Editing a minibinder against a Flavobacteriaceae DUF7793 protein

The target is a DUF7793 domain-containing protein from Flavobacteriaceae: MCRYFENDYSSYRLEGGILHVTYHNRIYIDLDAAIRIVDDRIALHEGRALPVLCDVRSVAGINKPARHYLAIEGSTLIRAVAFLVEPAVSEAMSQFYIRTSYPPIPTRSFKKKEEALKFLRPFVEGKDGLK

The starting design is a helical minibinder of 80 residues: NSEEDKEMFEFLKESANKLNEEQAKFFIKFLIDSVEDPSDLDFVPILAGLLGYAKGKGILSEESTEELQKMLLAKYKKIQ

The predicted pose of the binder on its target:
Amino acid sequence: MCRYFENDYSSYRLEGGILHVTYHNRIYIDLDAAIRIVDDRIALHEGRALPVLCDVRSVAGINKPARHYLAIEGSTLIRAVAFLVEPAVSEAMSQFYIRTSYPPIPTRSFKKKEEALKFLRPFVEGKDGLK
Amino acid sequence: NSEEDKEMFEFLKESANKLNEEQAKFFIKFLIDSVEDPSDLDFVPILAGLLGYAKGKGILSEESTEELQKMLLAKYKKIQ
Repeated sequence: MCRYFENDYSSYRLEGGILHVTYHNRIYIDLDAAIRIVDDRIALHEGRALPVLCDVRSVAGINKPARHYLAIEGSTLIRAVAFLVEPAVSEAMSQFYIRTSYPPIPTRSFKKKEEALKFLRPFVEGKDGLK
Repeated sequence: NSEEDKEMFEFLKESANKLNEEQAKFFIKFLIDSVEDPSDLDFVPILAGLLGYAKGKGILSEESTEELQKMLLAKYKKIQ
């Protein structure tokens, strides 16, 4: 069964043990947005740690308080995160995020969804991943 | 420290070289928005250098460079 949820900032789809998060087009992420994004994601976990695919290609921007919140509190119940990025600007922003916010979980960015899914597959519960 | 600043500056230059003007304006505005408190003051000279680099390479027009320089100065004054 596929679970789906959407708020003002993002949509969420749980498929095959991977939680897909897609940010809405041209959304700007401040602290209030980050809190809502994380709270709504956590509800979908139903207490289980999951690998997460974050499609950030449409994000217009994100401020420092939001980046800090996403890196620390936003890592709750995440086994690993893969960012799906555009070849240039989203990649630059994601790498800047990784370099400056030090997320405590395995975090990588990918231009192609298939490679992102390959990275996340070991983290699916009941698989040969981090336990 | 100055070694970490050099590494950051090289990363930012490499990133900007991959961008057209619209993308570079967006990216640099995102970076300037990261200057929010006194602990970020060390990033200001790095961003000033990046703006000069991007202008010199033709990545940014003079108009875009001046707009972003004004934004950076405003951030700097706000957190002094």

The site is largely hydrophobic. Target residues A88, V89, A92, M93 and F96 form a nonpolar helical surface, extended by A60 and I62 in a loop and bordered by the polar K64, R67, Q95 and R99. The binder covers it with M8 and F11 from helix 1, L19 from the following loop, F26, F27, F30 and L31 from helix 2, and F43 from helix 3. Binder S34 hydrogen-bonds to target R67, while binder D37 and D40 form salt bridges with target K64.

Nothing here is measured: all structures and outcomes are predictions. Each trial edits the best design so far, called the parent, and is compared with it.

Trial 1. The variant assessed here carries F11T and L19Y, and its predicted binding is weaker than the parent's. In the parent, F11 lies against target Q95, F96 and R99, and L19 against target A88 and V89. The variant cannot be placed reliably on the target. Threonine may be too short to replace the ring, or tyrosine too bulky for the loop position, but the two effects cannot be separated. Both edits are dropped.

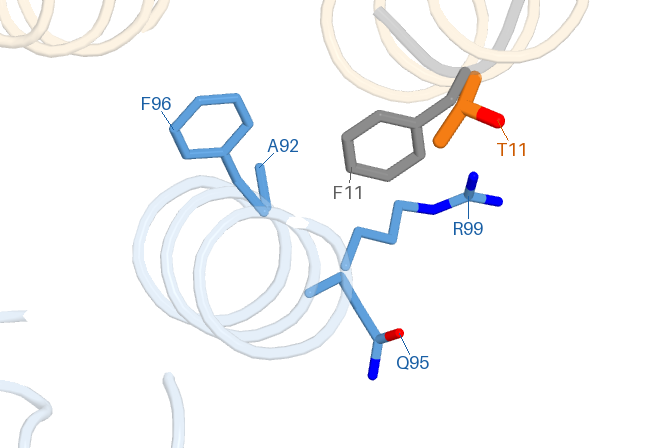
F11T laid onto the parent's pose, with the old side chain in gray, the new one in orange, and target A92, Q95, F96 and R99 in blue. The close-ups each come from a single predicted structure, whose polar contacts are dashed; the text follows the consensus of the predictions, so the two can differ.

Trial 2. Upon F30Y, the complex is predicted to form about as readily as before. Tyrosine keeps the ring's contacts with target I62, M93 and F96, reaches target R67, and hydrogen-bonds to the backbone of M93. Binder D33 also gains a hydrogen bond to target Y28. A hydroxyl must shed water to enter an interface, so the added bonds may only repay that cost. The parent keeps F30.

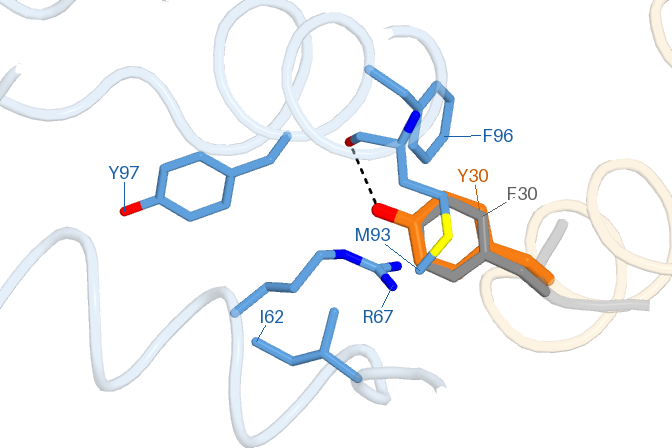
F30Y among target I62, R67, M93, F96 and Y97.

Trial 3. Our calculations indicate that F11V with L19K disfavors complex formation. No dependable bound structure emerges, so only the old contacts can guide an explanation. Valine is nonpolar but offers target F96 much less surface than phenylalanine does, and lysine would bring a charge up to target A88 and V89. Either could be responsible, and neither is kept.

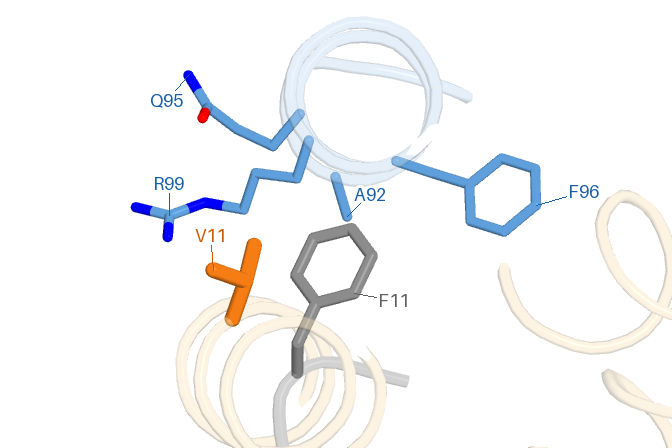
F11V beside target A92, Q95, F96 and R99.

Trial 4. The predicted outcome of F30V is a loss of binding. The parent's ring spans target I62, M93 and F96, joining the loop and helical parts of the site, whereas the variant has no well-defined placement. Since tyrosine is tolerated here and valine is not, the position seems to need the reach of a large ring. F30 stays.

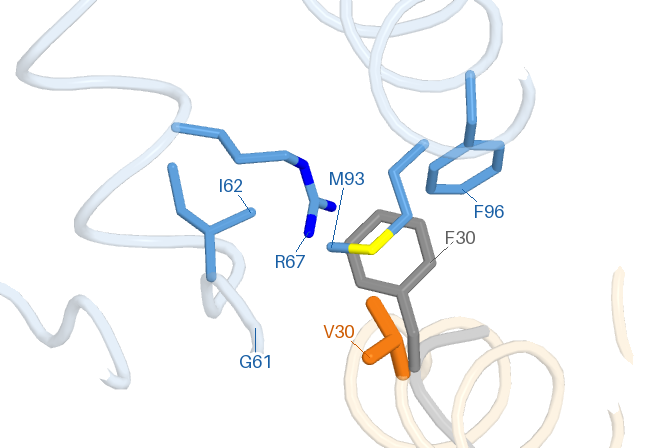
F30V with target G61, I62, R67, M93 and F96.

Trial 5. The F43L variant is assessed next, and its computed binding is on par with the parent's. F43 rests against target F96, which leucine only grazes. That contact appears to matter little, perhaps because binder M8, F11, F30 and L31 also surround the same ring. The edit is not carried forward.

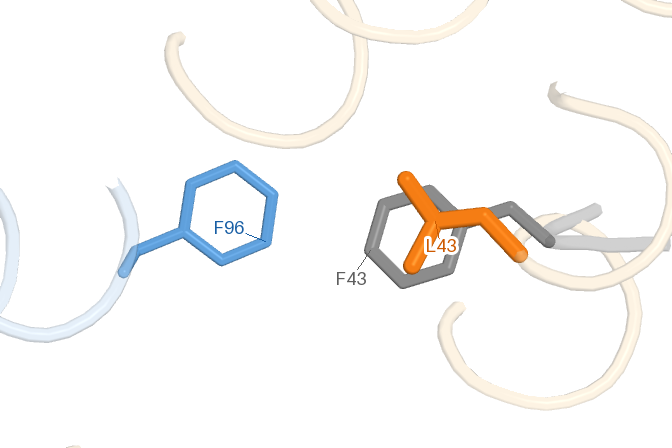
F43L next to target F96.

Trial 6. Upon F27H, the complex is expected to form less readily. F27 covers target A92 and M93, and with histidine the binding arrangement becomes uncertain. Histidine is still a flat ring, but it is smaller and polar, and neither of those target side chains is a good hydrogen-bond partner for it. That mismatch probably explains the loss, and the parent is unchanged.

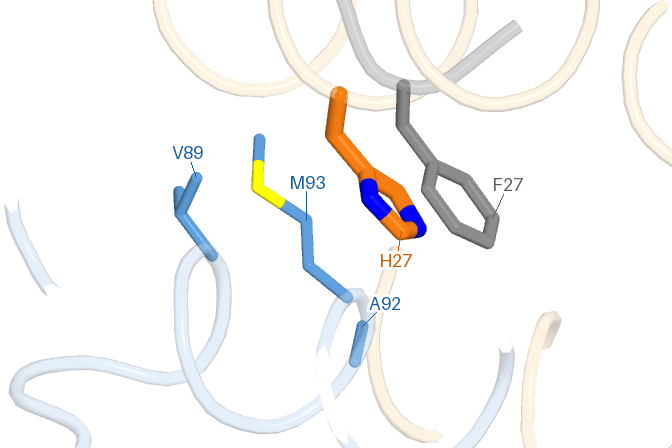
F27H facing target V89, A92 and M93.

Trial 7. Our calculations indicate that L31Q disfavors complex formation. L31 is part of the nonpolar wall around target F96, and the variant yields no trustworthy model of the complex. Glutamine is roughly as large as leucine, so the likely problem is polarity, with an amide held against a hydrocarbon ring. L31 is retained.

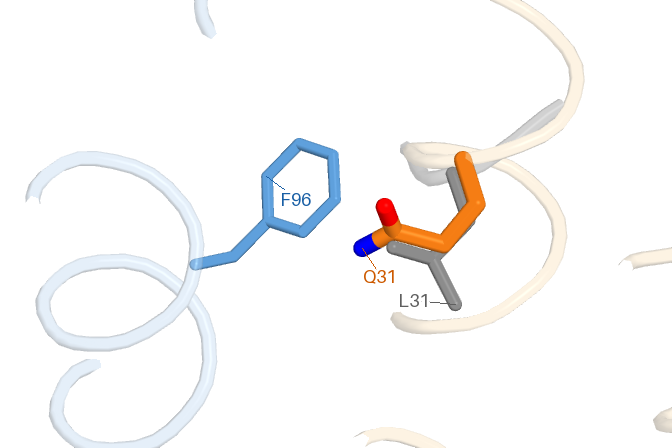
L31Q next to target F96.

Trial 8. The modelled outcome of F11Y, Q23L and F27M together is a loss of binding. In the parent, F11 meets target Q95, F96 and R99, Q23 just brushes target A88 and V89, and F27 covers target A92 and M93. The new contacts cannot be established. Adding a hydroxyl, removing an amide or trading a ring for a flexible chain could each contribute, and all three edits are discarded.

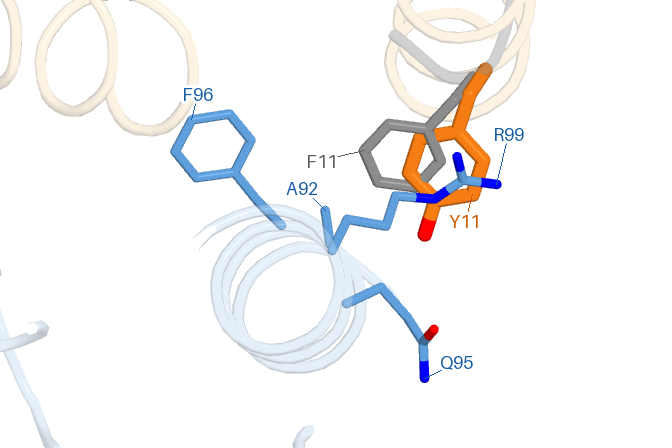
F11Y laid onto the parent's pose, near target A92, Q95, F96 and R99.

Trial 9. Here the variant combines F11N, L19I and L31M, and its predicted binding is weaker than the parent's. Again its position on the target is unresolved. Small, polar asparagine seems a poor substitute for a ring lying against target F96. However, isoleucine and methionine also reshape side chains that face target V89 and F96, respectively, so no single edit can be blamed. The parent stands.

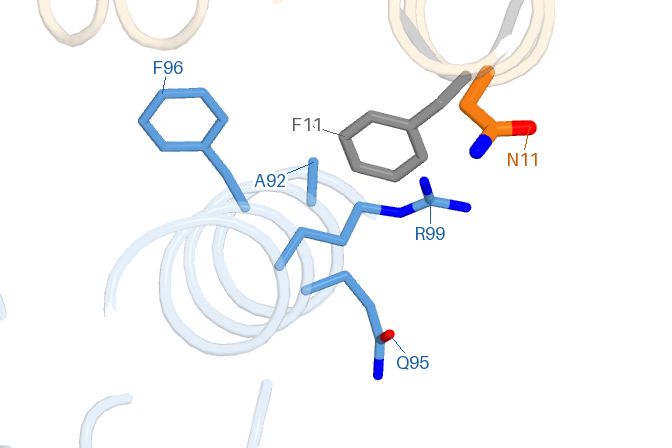
F11N superimposed on the parent's pose, with target A92, Q95, F96 and R99.

Trial 10. Upon F26Q, the complex is predicted to form more readily. Phenylalanine makes nonpolar contact with target A60, V89 and M93. Glutamine gives up M93, stays against V89 and hydrogen-bonds to the backbone of A60. Loops often leave backbone groups available for bonding, which may be why an amide suits this spot although it does not suit binder position 31. The F26Q design becomes the parent.

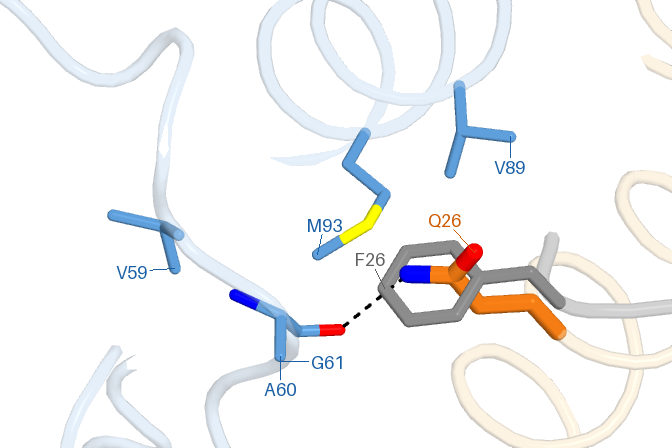
F26Q with target V59, A60, G61, V89 and M93.

Trial 11. Our calculations indicate that E62K with L68F is about neutral toward complex formation. Both positions lie in binder helix 4, and neither has a persistent contact with the target before or after editing. This fits the lack of effect from a charge reversal and a larger hydrophobic side chain. The pair is not adopted.

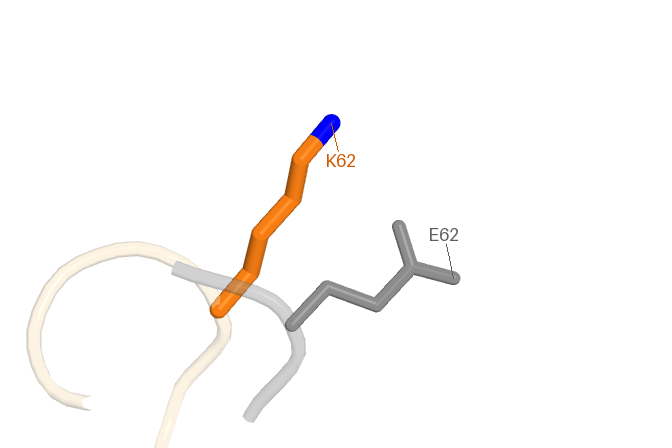
E62K on the binder, with no target residue near enough to draw.

Trial 12. The predicted outcome of L19M with L68F is a large gain in binding. Methionine sits against target A88 and V89, as leucine does, and binder F68 makes no lasting contact with the target. The salt bridge from binder D37 to target K64, seen in the starting design, is regained. A flexible, unbranched methionine may fit those small nonpolar residues more closely, and the neutral result of trial 11 hints that L68F matters less. Still, neither edit is tested alone, and the contacts do not explain the size of the gain. Both pass into the new parent.

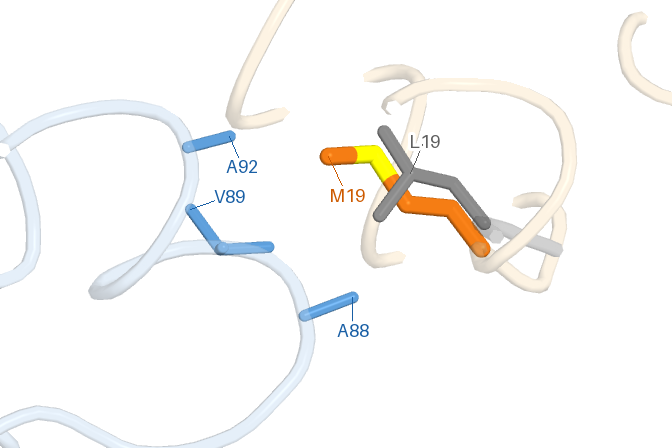
L19M beside target A88, V89 and A92.

Trial 13. The variant with F9L and K25M comes next, and its computed binding matches the parent's closely. These positions belong to binder helices 1 and 2, which supply most of the interface, yet neither the old nor the new side chains engage the target steadily. Lying on a binding helix does not in itself make a residue part of the interface. The parent is kept.

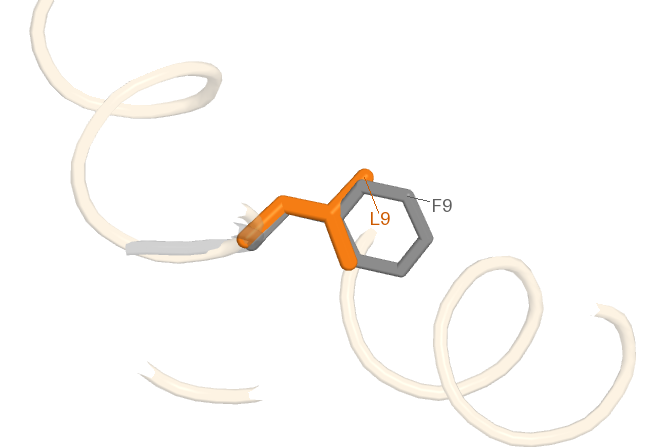
F9L on the binder, with no target residue within drawing distance.

Trial 14. Upon I32L, D37E and Y76K, the complex is expected to form more readily. Binder positions 32 and 76 have no sustained target contact in either form, and E37 only skims target K64, with which D37 forms a salt bridge. Elsewhere, the backbone of binder F30 gains a hydrogen bond to target R67, and binder D33 settles against target N63. A small adjustment of helix 2 might outweigh the lost bridge, but the edited residues' own contacts do not explain the gain. All three edits are carried forward.

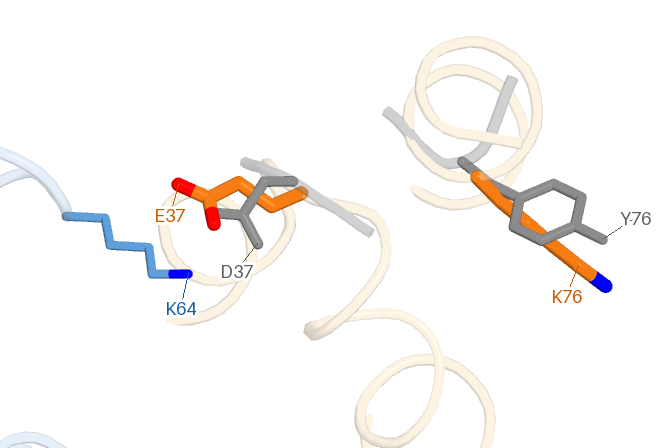
D37E and Y76K, shown with target K64.

Trial 15. Our calculations indicate that F11M, D33H and D40P together strongly disfavor complex formation. M11 keeps contact with target Q95 and R99 but loses A92 and F96. H33 lacks the aspartate's hydrogen bond to target Y28 and its contact with N63. P40 gives up the salt bridge to target K64 and merely brushes target Y102. The backbone bond from binder F30 to target R67 also disappears. New salt bridges, from binder E7 to target R99 and binder K18 to target E91, apparently cannot make up for these combined losses. The variant is dropped.

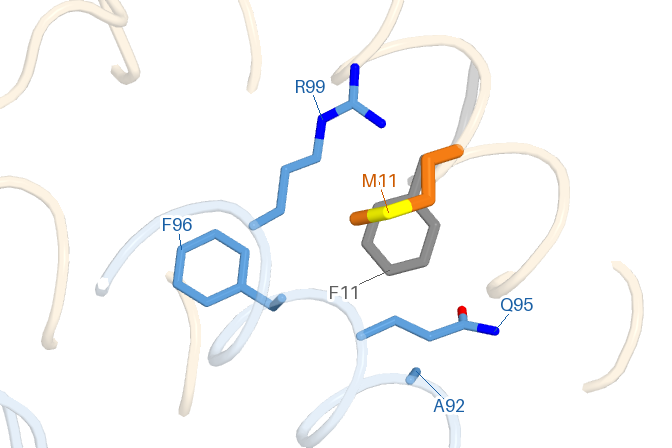
F11M near target A92, Q95, F96 and R99.

Trial 16. The modelled outcome of M8F, E36R and F43E is a large loss of binding. The binder shifts on the target. F8 keeps target F96 but trades R99 for R67, R36 meets target Y28 in place of K64, and E43 leaves target F96 to pair with R67. Binder E4, D5 and E14 find new polar partners, but binder M19 and Q23 come away from target V89, and binder Q26 loses its bond to target A60. The altered charges and added bulk may together draw the binder out of a better-fitting position. None of the edits is kept.

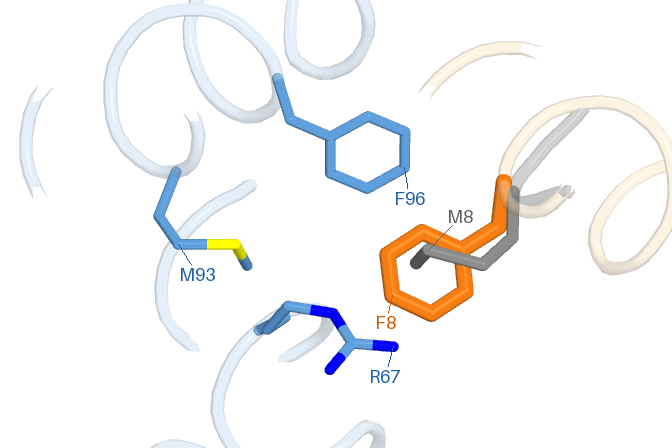
M8F, with the parent laid onto the new pose, beside target R67, M93 and F96.

Trial 17. The variant assessed here carries F11Y and F43R, and its predicted binding is far weaker than the parent's. Y11 still lies against target Q95, F96 and R99 and adds hydrogen bonds to the backbone of A92 and F96, while R43 remains against target F96. However, target R67 loses its hydrogen bonds to binder S34 and the F30 backbone. The new arginine may repel R67, or the tyrosine hydroxyl may be costly to bury, and neither edit is tested alone. The parent stays.

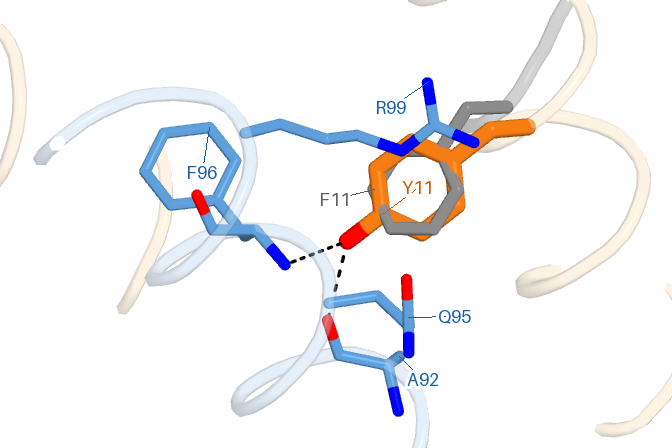
F11Y alongside target A92, Q95, F96 and R99.

The best design overall comes from trial 14 and carries L19M, F26Q, I32L, D37E, L68F and Y76K. It is predicted to bind far better than the starting design, with a confidently modelled interface.

Its sequence is: NSEEDKEMFEFLKESANKMNEEQAKQFIKFLLDSVEEPSDLDFVPILAGLLGYAKGKGILSEESTEEFQKMLLAKKKKIQ

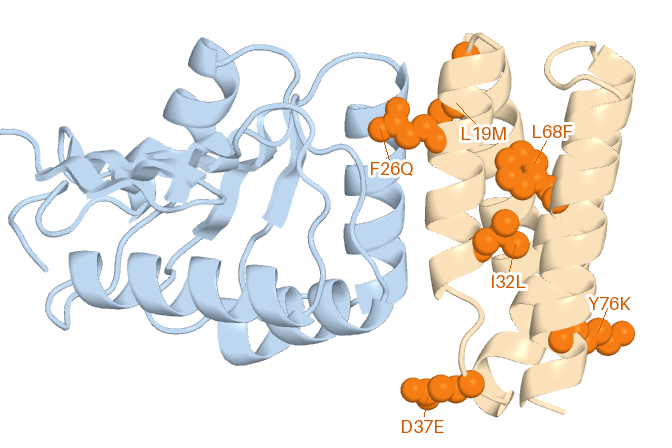
The whole final complex, with the target in pale blue, the binder in pale orange, and side chains that differ from the start as orange spheres.

The predictions favor a binder with a hydrophobic center over target A92, M93 and F96. Single edits support a large aromatic ring at binder position 30, phenylalanine over histidine at 27, and leucine over glutamine at 31. F11 also looks worth keeping, although every replacement comes with other edits. Binder M8 and F43 complete the enclosure of target F96, and position 43 tolerates leucine. Over target A88 and V89, the favored design has methionine at position 19, introduced together with L68F.

At the rim, the predictions favor polar partners: binder Q26 for the backbone of target A60, D33 for target Y28, S34 and the F30 backbone for target R67, and D40 for target K64. They argue against small or strongly polar side chains in the center and, less certainly, against a charge of either sign at binder position 43. Extra hydrogen bonds and salt bridges bring no predicted benefit in variants that also lose hydrophobic contacts or the existing bonds to target A60 and R67.